Designing a helical minibinder against a DUF4406 domain-containing protein

This site posed the problem of covering a greasy surface set among charges. Leucines and isoleucines on the target's helices offered nonpolar packing, but arginines, lysines and glutamates lay close beside them, and a neighbouring loop supplied another arginine. A binder had to bury hydrocarbon without stranding those charged groups.

The target was a DUF4406 domain-containing protein, possibly just one domain of it, with this sequence: MYRNNEHYPDPTFASAYAAIKKEIAQNNGETYMPWVYIASPLRGDIEGNIKRAKEYCHFAIKQNAVPMCPHIYFPLFFDDNAELERRIGLILGLQMLKRCKEMWVFGDRISKGMANEIKIAEKRKIPVRYFTSECVEVNTL

The starting design was an 89-residue minibinder: SEEEEKEKFVKQLEEMHEKLKNDPDFTEKLYKELDEKIEEYKDDPDMVLVLKTERDFIDFFLNIDKDDFEDFLSLAVGQFQDMLDDEAQ

Backbone model:
């Protein structure tokens, strides 16, 4: 359920995302947007990193891709940083990654968590592309 | 130490996974306890959600194949190491 109140963003990412998917389907009923996994920093400046991750997701949408970003999805549903919430996030993140056509890595550095995401993508033959925090594609970070 | 904390964390996850797969009496008792608590708290939707989520987590661990478990561990280790690095700042 998506509502504008104290526990949910306004407008929600999910609402904007659903609207974009609907518009694309209407404009080209046979066009498929690839799913891309968004790998970006979280720890450190968590609030700033989530804001940047939202910008990376907007960039992916503009590139005609469906962004799968755990850093954005899980705060919408989990207000508690309990161990259970963290484990669920890891399981869902893995399921997202396995279903993505590509992994897009954003930021000015690669954290240990991001490095492990990249290793998994490479093992699973998922193409990895790199972007600066300004969304400029580069060969590697 | 950070390396000692990482090794302890990994060991806990591996031991839980091994116990769930290799000790059916433990696993059966765990499911029974969770199902009993779900019935006990049936009028508390938030508690039921938590209990069902723990049950789903157990189901996931029982059914996860070797490659997925290794990837789950790798993701968990990376997240844990980033958390340790952040705490050191």
């Amino acid at each position: 359920m998506y509502r504008n109140n104290e526990h949910y963003p306004d407008p929600t990412f999910a609402s904007a995302y659903a609207a974009i998917k609907k518009e694309i389907a209407q404009n080209n009923g046979e066009t498929y947007m690839p799913w891309v996994y968004i790998a970006s920093p979280l720890r450190g400046d968590i609030e700033g990193n989530i804001k940047r991750a939202k910008e990376y997701c907007h960039f992916a949408i503009k590139q005609n891709a469906v962004p799968m970003c755990p850093h954005i999805y899980f705060p919408l549903f989990f207000d508690d940083n309990a161990e259970l919430e963290r484990r669920i996030g890891l399981i869902l993140g893995l399921q997202m990654l396995k279903r993505c056509k590509e992994m897009w890595v954003f930021g000015d550095r690669i954290s240990k968590g991001m490095a492990n995401e990249i290793k998994i993508a490479e093992k699973r033959k998922i193409p990895v592309r790199y972007f600066t925090s300004e969304c400029v594609e580069v060969n590697t970070l | 130490s950070e390396e000692e904390e990482k090794e302890k964390f990994v060991k806990q996850l591996e031991e839980m996974h091994e116990k769930l797969k290799n000790d059916p009496d433990f696993t059966e008792k765990l499911y029974k306890e969770l199902d009993e608590k779900i019935e006990e708290y049936k009028d508390d939707p938030d508690m039921v959600l938590v209990l069902k989520t723990e049950r789903d987590f157990i189901d996931f661990f029982l059914n996860i194949d070797k490659d997925d478990f290794e990837d789950f561990l790798s993701l968990a280790v990376g997240q844990f190491q980033d958390m340790l690095d952040d705490e050191a700042q």

All the structures and outcomes here were predicted computationally, and none was tested at the bench.

The starting binder engaged the target mainly through helices 3 and 4. Its Phe57, Phe60 and Phe72 gathered around the target's Ile91, while its Asp68 and Asp71 formed salt bridges at the basic patch made by the target's Lys98, Lys123 and Arg124. Further along helix 4, Asp82 met the target's Ser111, Lys112 and Gly113. Every swap below was made in the binder, and each variant was compared with the parent sequence, meaning the best design up to that point.

1. The predicted change in binding for Leu49→His was a large increase. The leucine, in helix 3, had made no steady contact with the target, whereas the histidine hydrogen-bonded to the target's Glu85. An imidazole can donate to a carboxylate as leucine cannot, so the swap probably gave this end of the helix a polar anchor. Packing shifted too: the binder's Thr53 moved from target Ile88 to Glu85, its Phe60 picked up Ile88 and Leu92, and its Leu75 let go of Leu94. His49 was carried forward.

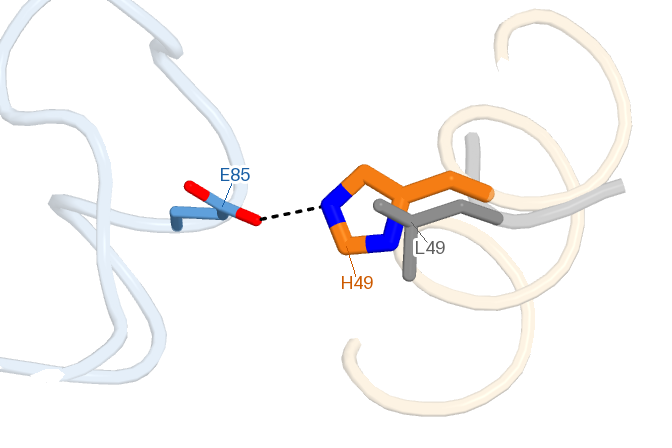
Leu49→His beside target Glu85, with the old binder laid onto the new pose, the old side chain in gray, the new one in orange and the target's residues in blue. Only one of the repeated predictions is pictured each time, with dashes for its possible hydrogen bonds; the text counts only contacts that most of the models share.

2. Swapping in Thr53→Ile + Ala76→Glu left a much weaker predicted binder. In the parent, Thr53 of helix 3 had packed against the target's Leu84 and Glu85, and Ala76 of helix 4 had only grazed its Leu90. The variant could not be placed reliably on the target, so there were no new contacts to read. Extra bulk at 53 or a charge beside the target's leucine could each have been responsible. Neither swap was kept.

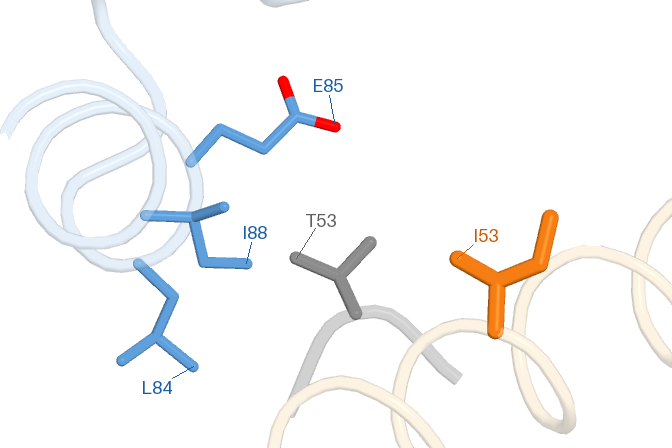
Thr53→Ile near target Leu84, Glu85 and Ile88, with the variant laid onto the earlier design's pose.

3. Phe72→Ile + Asp86→Thr, both in helix 4, weakened predicted binding. The phenylalanine had lain across the target's Arg87, Leu90 and Ile91; isoleucine kept the latter two and reached Leu94, but lost Arg87. Threonine packed on the target's loop residues Arg43 and Gly44, which the aspartate had hardly reached. Farther off, the binder's His49 lost its hydrogen bond and its Phe60 left target Leu92. A branched side chain may have seated the binder less well than the flat ring, though the threonine could have contributed. The parent stood.

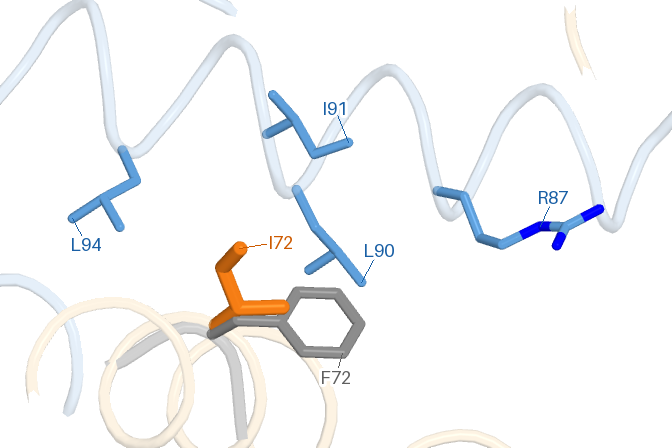
Phe72→Ile among target Arg87, Leu90, Ile91 and Leu94.

4. For Phe57→Tyr + Ser74→Leu, the computed change in binding was an increase. In helix 3, tyrosine retained the ring's packing on the target's Leu84, Arg87 and Ile88, gave up Ile91, and added a hydrogen bond to Arg87. In helix 4, leucine preserved the serine's backbone hydrogen bond to target Asn116 while also packing on Asn116 and Ile120. The binder's Leu75 regained target Leu94 as well. Both the added hydroxyl and the added hydrocarbon made chemical sense, and the credit could not be divided. Both entered the parent sequence.

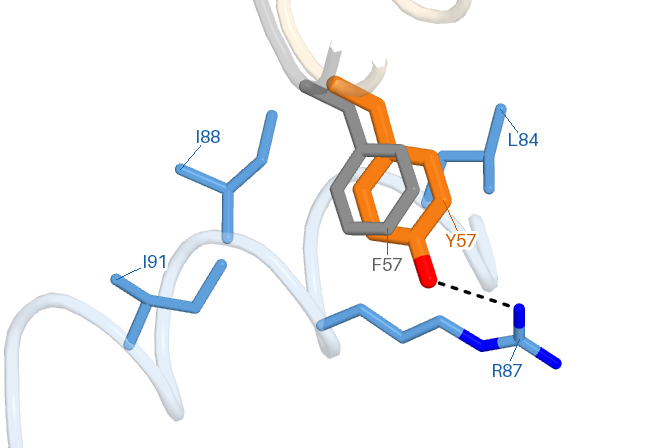
Phe57→Tyr with target Leu84, Arg87, Ile88 and Ile91.

5. With Phe9→Glu + Phe72→Gln, the binder ended up far weaker in the prediction. Phe9, in helix 1, had only brushed the target's Arg87, while Phe72 had covered Arg87, Leu90 and Ile91. No trustworthy complex emerged. Glutamine would be a poor partner for that aliphatic patch, and a charge at 9 might have disturbed the binder's own packing, but both explanations remained conjecture. The swaps were dropped.

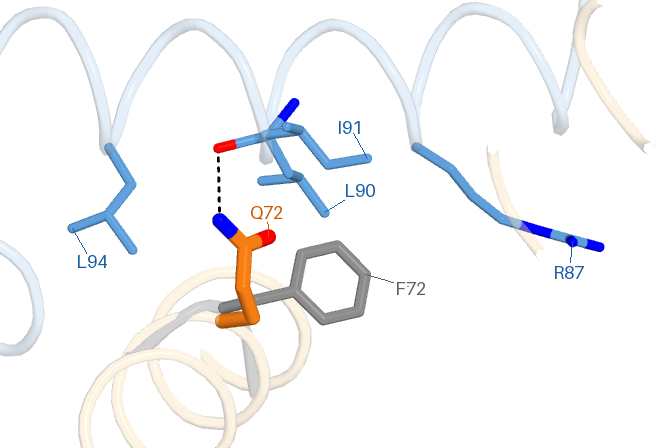
Phe72→Gln with target Arg87, Leu90, Ile91 and Leu94.

6. Leu75→Phe + Asp85→Trp lowered the predicted affinity. Both sat in helix 4. Phenylalanine kept the leucine's contacts with the target's Leu90, Leu94, Glu117 and Ile120 and added Gly93. Tryptophan abandoned the aspartate's salt bridge to target Lys112 and lay against Arg43, Gly44 and Arg109. Some contacts appeared elsewhere, including a backbone hydrogen bond from the binder's Gly78 to target Gly113, but the binder's Tyr57 and Asp68 lost their hydrogen bonds to Arg87 and Gln95, respectively. The extra packing apparently did not repay the lost polar pairings, and the parent was retained.

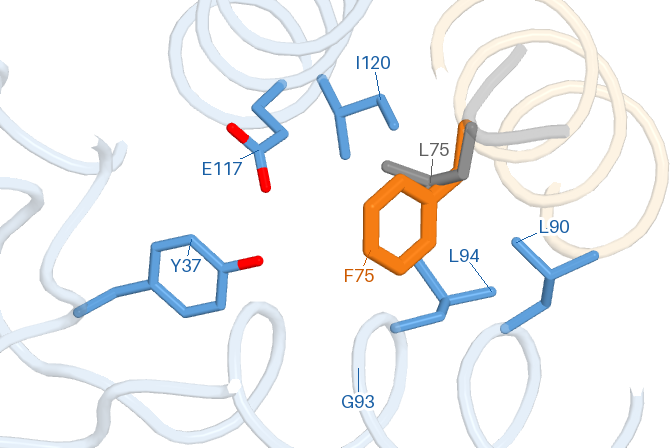
Leu75→Phe surrounded by target Tyr37, Leu90, Gly93, Leu94, Glu117 and Ile120.

7. The modelled effect of Asp82→Gly on binding was a large decrease. This helix 4 aspartate had packed on the target's Arg43 and Lys112 and hydrogen-bonded to Ser111 and to the backbone of Lys112 and Gly113. Glycine held none of these contacts. A hydroxyl and backbone amides near the start of a target helix make a natural nest for a carboxylate, and emptying it was the likely cause, perhaps compounded by glycine's tendency to loosen helices. Asp82 stayed.

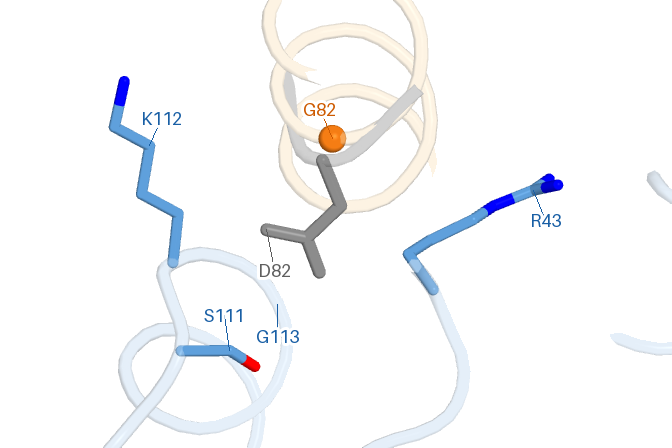
Asp82→Gly facing target Arg43, Ser111, Lys112 and Gly113.

8. Putting in Tyr57→His + Leu74→Ser gave a binder predicted to be much weaker. Histidine packed on the target's Leu84, Glu85 and Ile88 but lost all of the tyrosine's contact with Arg87. Serine kept the backbone hydrogen bond to target Asn116 and shed the leucine's packing on Asn116 and Ile120. The bond between the binder's His49 and target Glu85 also disappeared. Both side chains seemed too small for their places, although their separate costs were unknown. The parent was unchanged.

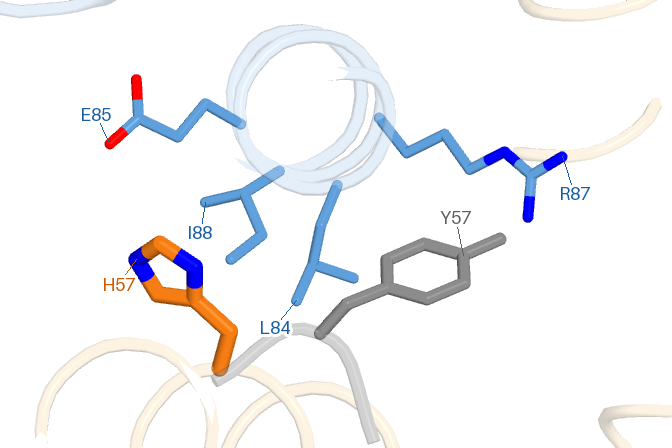
Tyr57→His with target Leu84, Glu85, Arg87 and Ile88.

9. Tyr57→Ile + Asp82→Tyr sharply weakened predicted binding. The model found no dependable pose for this variant. Isoleucine could not reproduce the tyrosine's hydrogen bond to target Arg87, and a bulky phenol was an unlikely fit where the aspartate had met target Ser111 and the adjoining backbone. The glycine variant suggested that losing Asp82 might have been enough, without clearing the swap at 57. Neither was adopted.

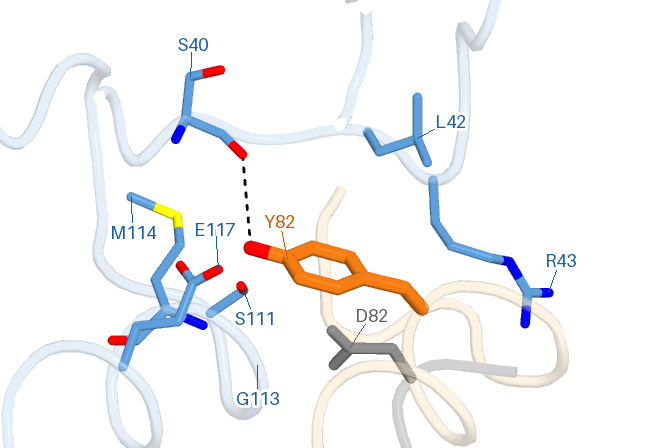
Asp82→Tyr amid target Ser40, Leu42, Arg43, Ser111, Gly113, Met114 and Glu117.

10. For Asp68→Phe + Phe72→Tyr, the prediction was a steep fall in binding. Asp68, in helix 4, had formed salt bridges with the target's Lys98 and Arg124 and a hydrogen bond with Gln95. Phenylalanine offered only packing, on Ile91, Leu94, Gln95 and Lys98. Tyrosine at 72 kept target Leu90 and Ile91 but lost Arg87. The binder's Asp67 took up salt bridges to target Lys123 and Arg124, which did not rescue the variant. Removing the acid from that basic patch plausibly hurt, as might bringing a hydroxyl into the nonpolar one. The parent remained.

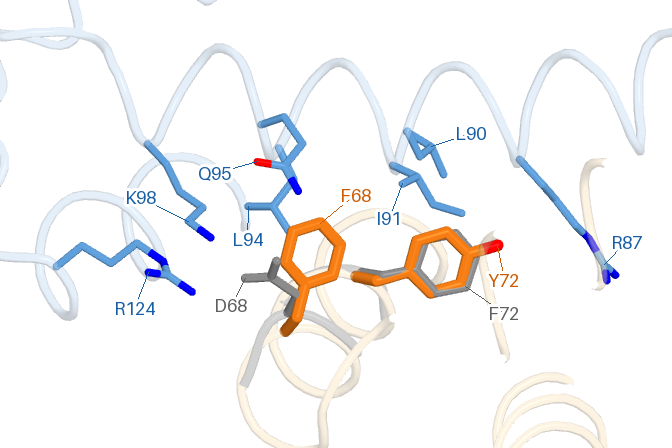
Asp68→Phe + Phe72→Tyr against target Arg87, Leu90, Ile91, Leu94, Gln95, Lys98 and Arg124.

11. Swapping in Gln79→Arg made for a weaker binder in the model. The glutamine, in helix 4, had hydrogen-bonded to the target's Arg86 and packed on it and on Leu90. Arginine still touched Arg86, but lost the hydrogen bond and the leucine contact and brought two positive charges close together. That repulsion probably helped outweigh a new salt bridge between the binder's Asp86 and target Arg43. Gln79 was retained.

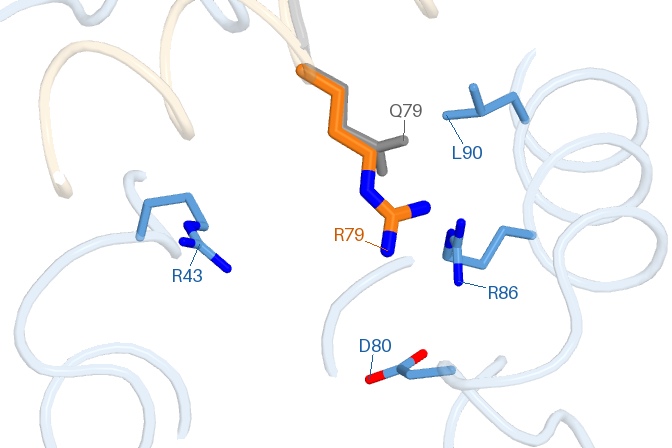
Gln79→Arg near target Arg43, Asp80, Arg86 and Leu90.

12. Gln81→Glu had essentially no effect on predicted binding. Both side chains, projecting from helix 4, simply packed on the target's Lys112. No salt bridge formed despite the opposite charges, perhaps because two flexible groups at the edge of an interface are as well served by water. The parent kept its glutamine.

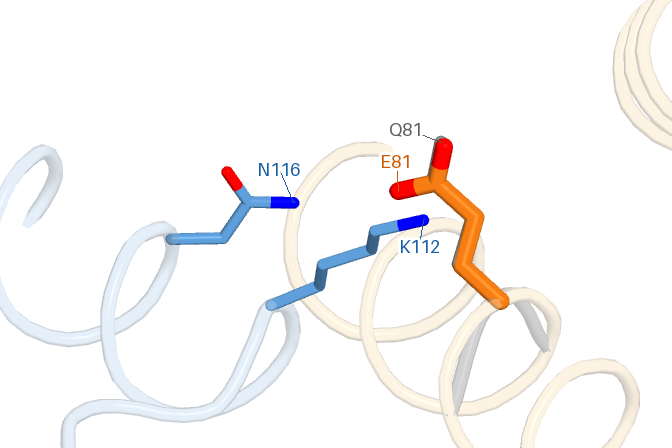
Gln81→Glu beside target Lys112 and Asn116.

13. The computed change in binding for Asp71→Thr + Gln81→Arg was a large decrease. Asp71, in helix 4, had formed salt bridges with the target's Lys123 and Arg124 while packing on Leu94 and Ile120, and Gln81 had rested on Lys112. The variant's position on the target was too uncertain to interpret. One swap removed an acid from a basic patch and the other put a base beside a lysine, so either could have spoiled the charge match. Both were discarded.

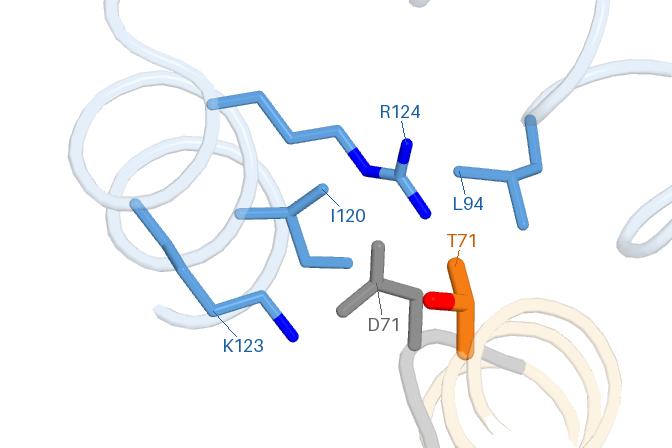
Asp71→Thr near target Leu94, Ile120, Lys123 and Arg124, with the variant laid onto the earlier design's pose.

14. With Ile58→Ala + Gln79→Asp in place, the binder was predicted to be stronger. Position 58, in helix 3, had no lasting target contact before or after. Aspartate at 79 kept the packing on the target's Arg86 and Leu90 and replaced the glutamine's hydrogen bond with salt bridges to Arg43 and Arg86. Together with the earlier arginine variant, this suggested a preference for negative charge here, though an indirect contribution from Ala58 could not be excluded. Both swaps were carried forward.

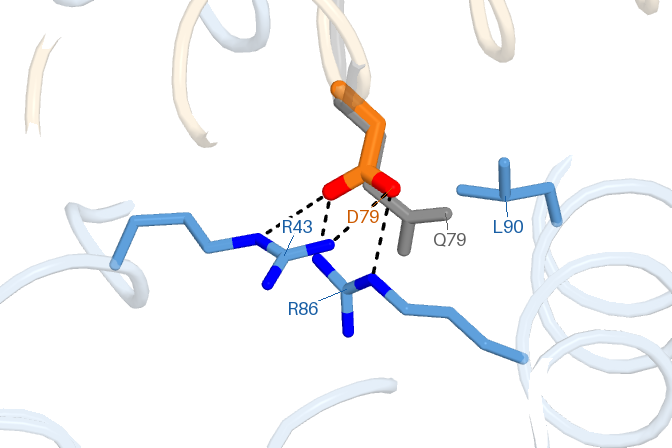
Gln79→Asp with target Arg43, Arg86 and Leu90.

15. Tyr57→Trp weakened the modelled binding. The indole packed on the same target residues, Leu84, Arg87 and Ile88, but lacked the hydrogen bond to Arg87. Because this swap came alone, it gave the clearest hint that tyrosine's hydroxyl mattered, although the larger ring may also have fitted less comfortably. Tyr57 stayed.

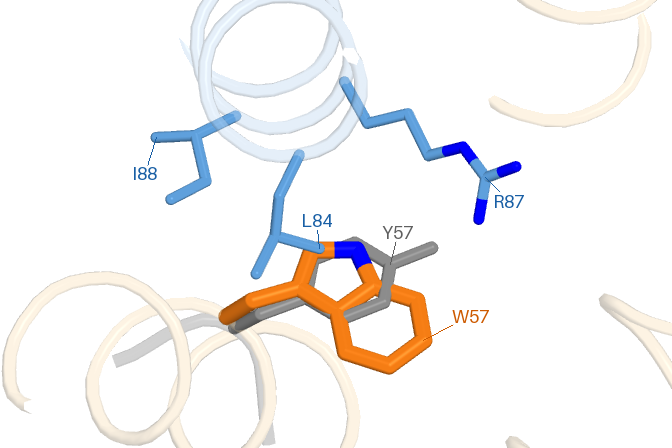
Tyr57→Trp against target Leu84, Arg87 and Ile88.

16. The predicted change in binding for Phe61→Leu + Phe80→Leu was an increase. Phe61, in helix 3, had packed on the target's Ile91, whereas its replacement made no steady contact, and neither residue at 80, in helix 4, engaged the target. The binder's Leu74 gained target Lys119, while its Phe9 and Leu75 lost Arg87 and Leu94, respectively. These contacts did not explain the gain; repacking within the binder was one possibility. Both leucines were kept.

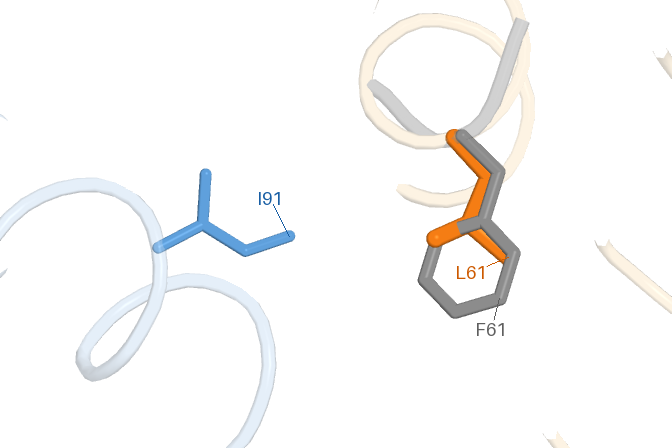
Phe61→Leu beside target Ile91.

That last variant was the best overall, with a confidently modelled interface and predicted binding far stronger than the starting design's. It carried Leu49→His + Phe57→Tyr + Ile58→Ala + Phe61→Leu + Ser74→Leu + Gln79→Asp + Phe80→Leu.

Its sequence was: SEEEEKEKFVKQLEEMHEKLKNDPDFTEKLYKELDEKIEEYKDDPDMVHVLKTERDYADFLLNIDKDDFEDFLLLAVGDLQDMLDDEAQ

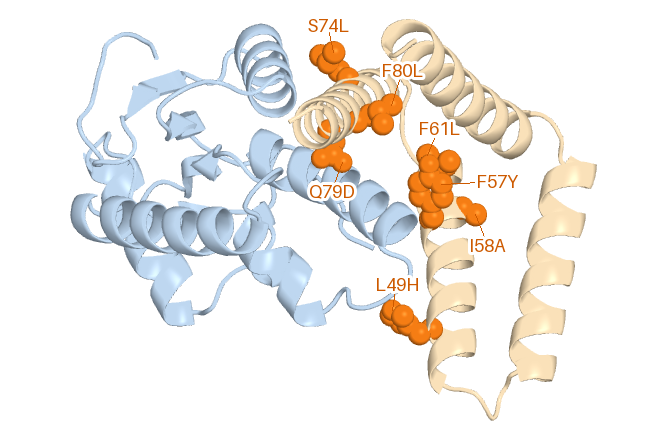
The whole final complex, with the target in pale blue, the binder in pale orange and the side chains that differ from the start as orange spheres.

For this target, the predictions favored a nonpolar centre bordered by well-placed acids and hydrogen-bonding groups. The centre used the binder's Phe60, Phe72, Leu74 and Leu75 to cover the target's Ile88, Leu90, Ile91, Leu92 and Ile120. Along helix 4, the favored designs had aspartates at 68 and 71 for the target's Lys98, Lys123 and Arg124, at 79 for Arg43 and Arg86, and at 82 for Ser111 and the backbone beside it. On helix 3, they had histidine at 49 for target Glu85 and tyrosine at 57 for target Arg87. Position 81 accepted glutamine or glutamate alike.

Single swaps argued most directly for His49, Tyr57 and Asp82, and against a positive charge at 79. The other preferences rested on paired swaps or modelled contacts and were less certain. With that caution, the predictions advised against replacing Phe72, trading the interface acids for neutral or aromatic side chains, and enlarging a residue merely to touch more of the target.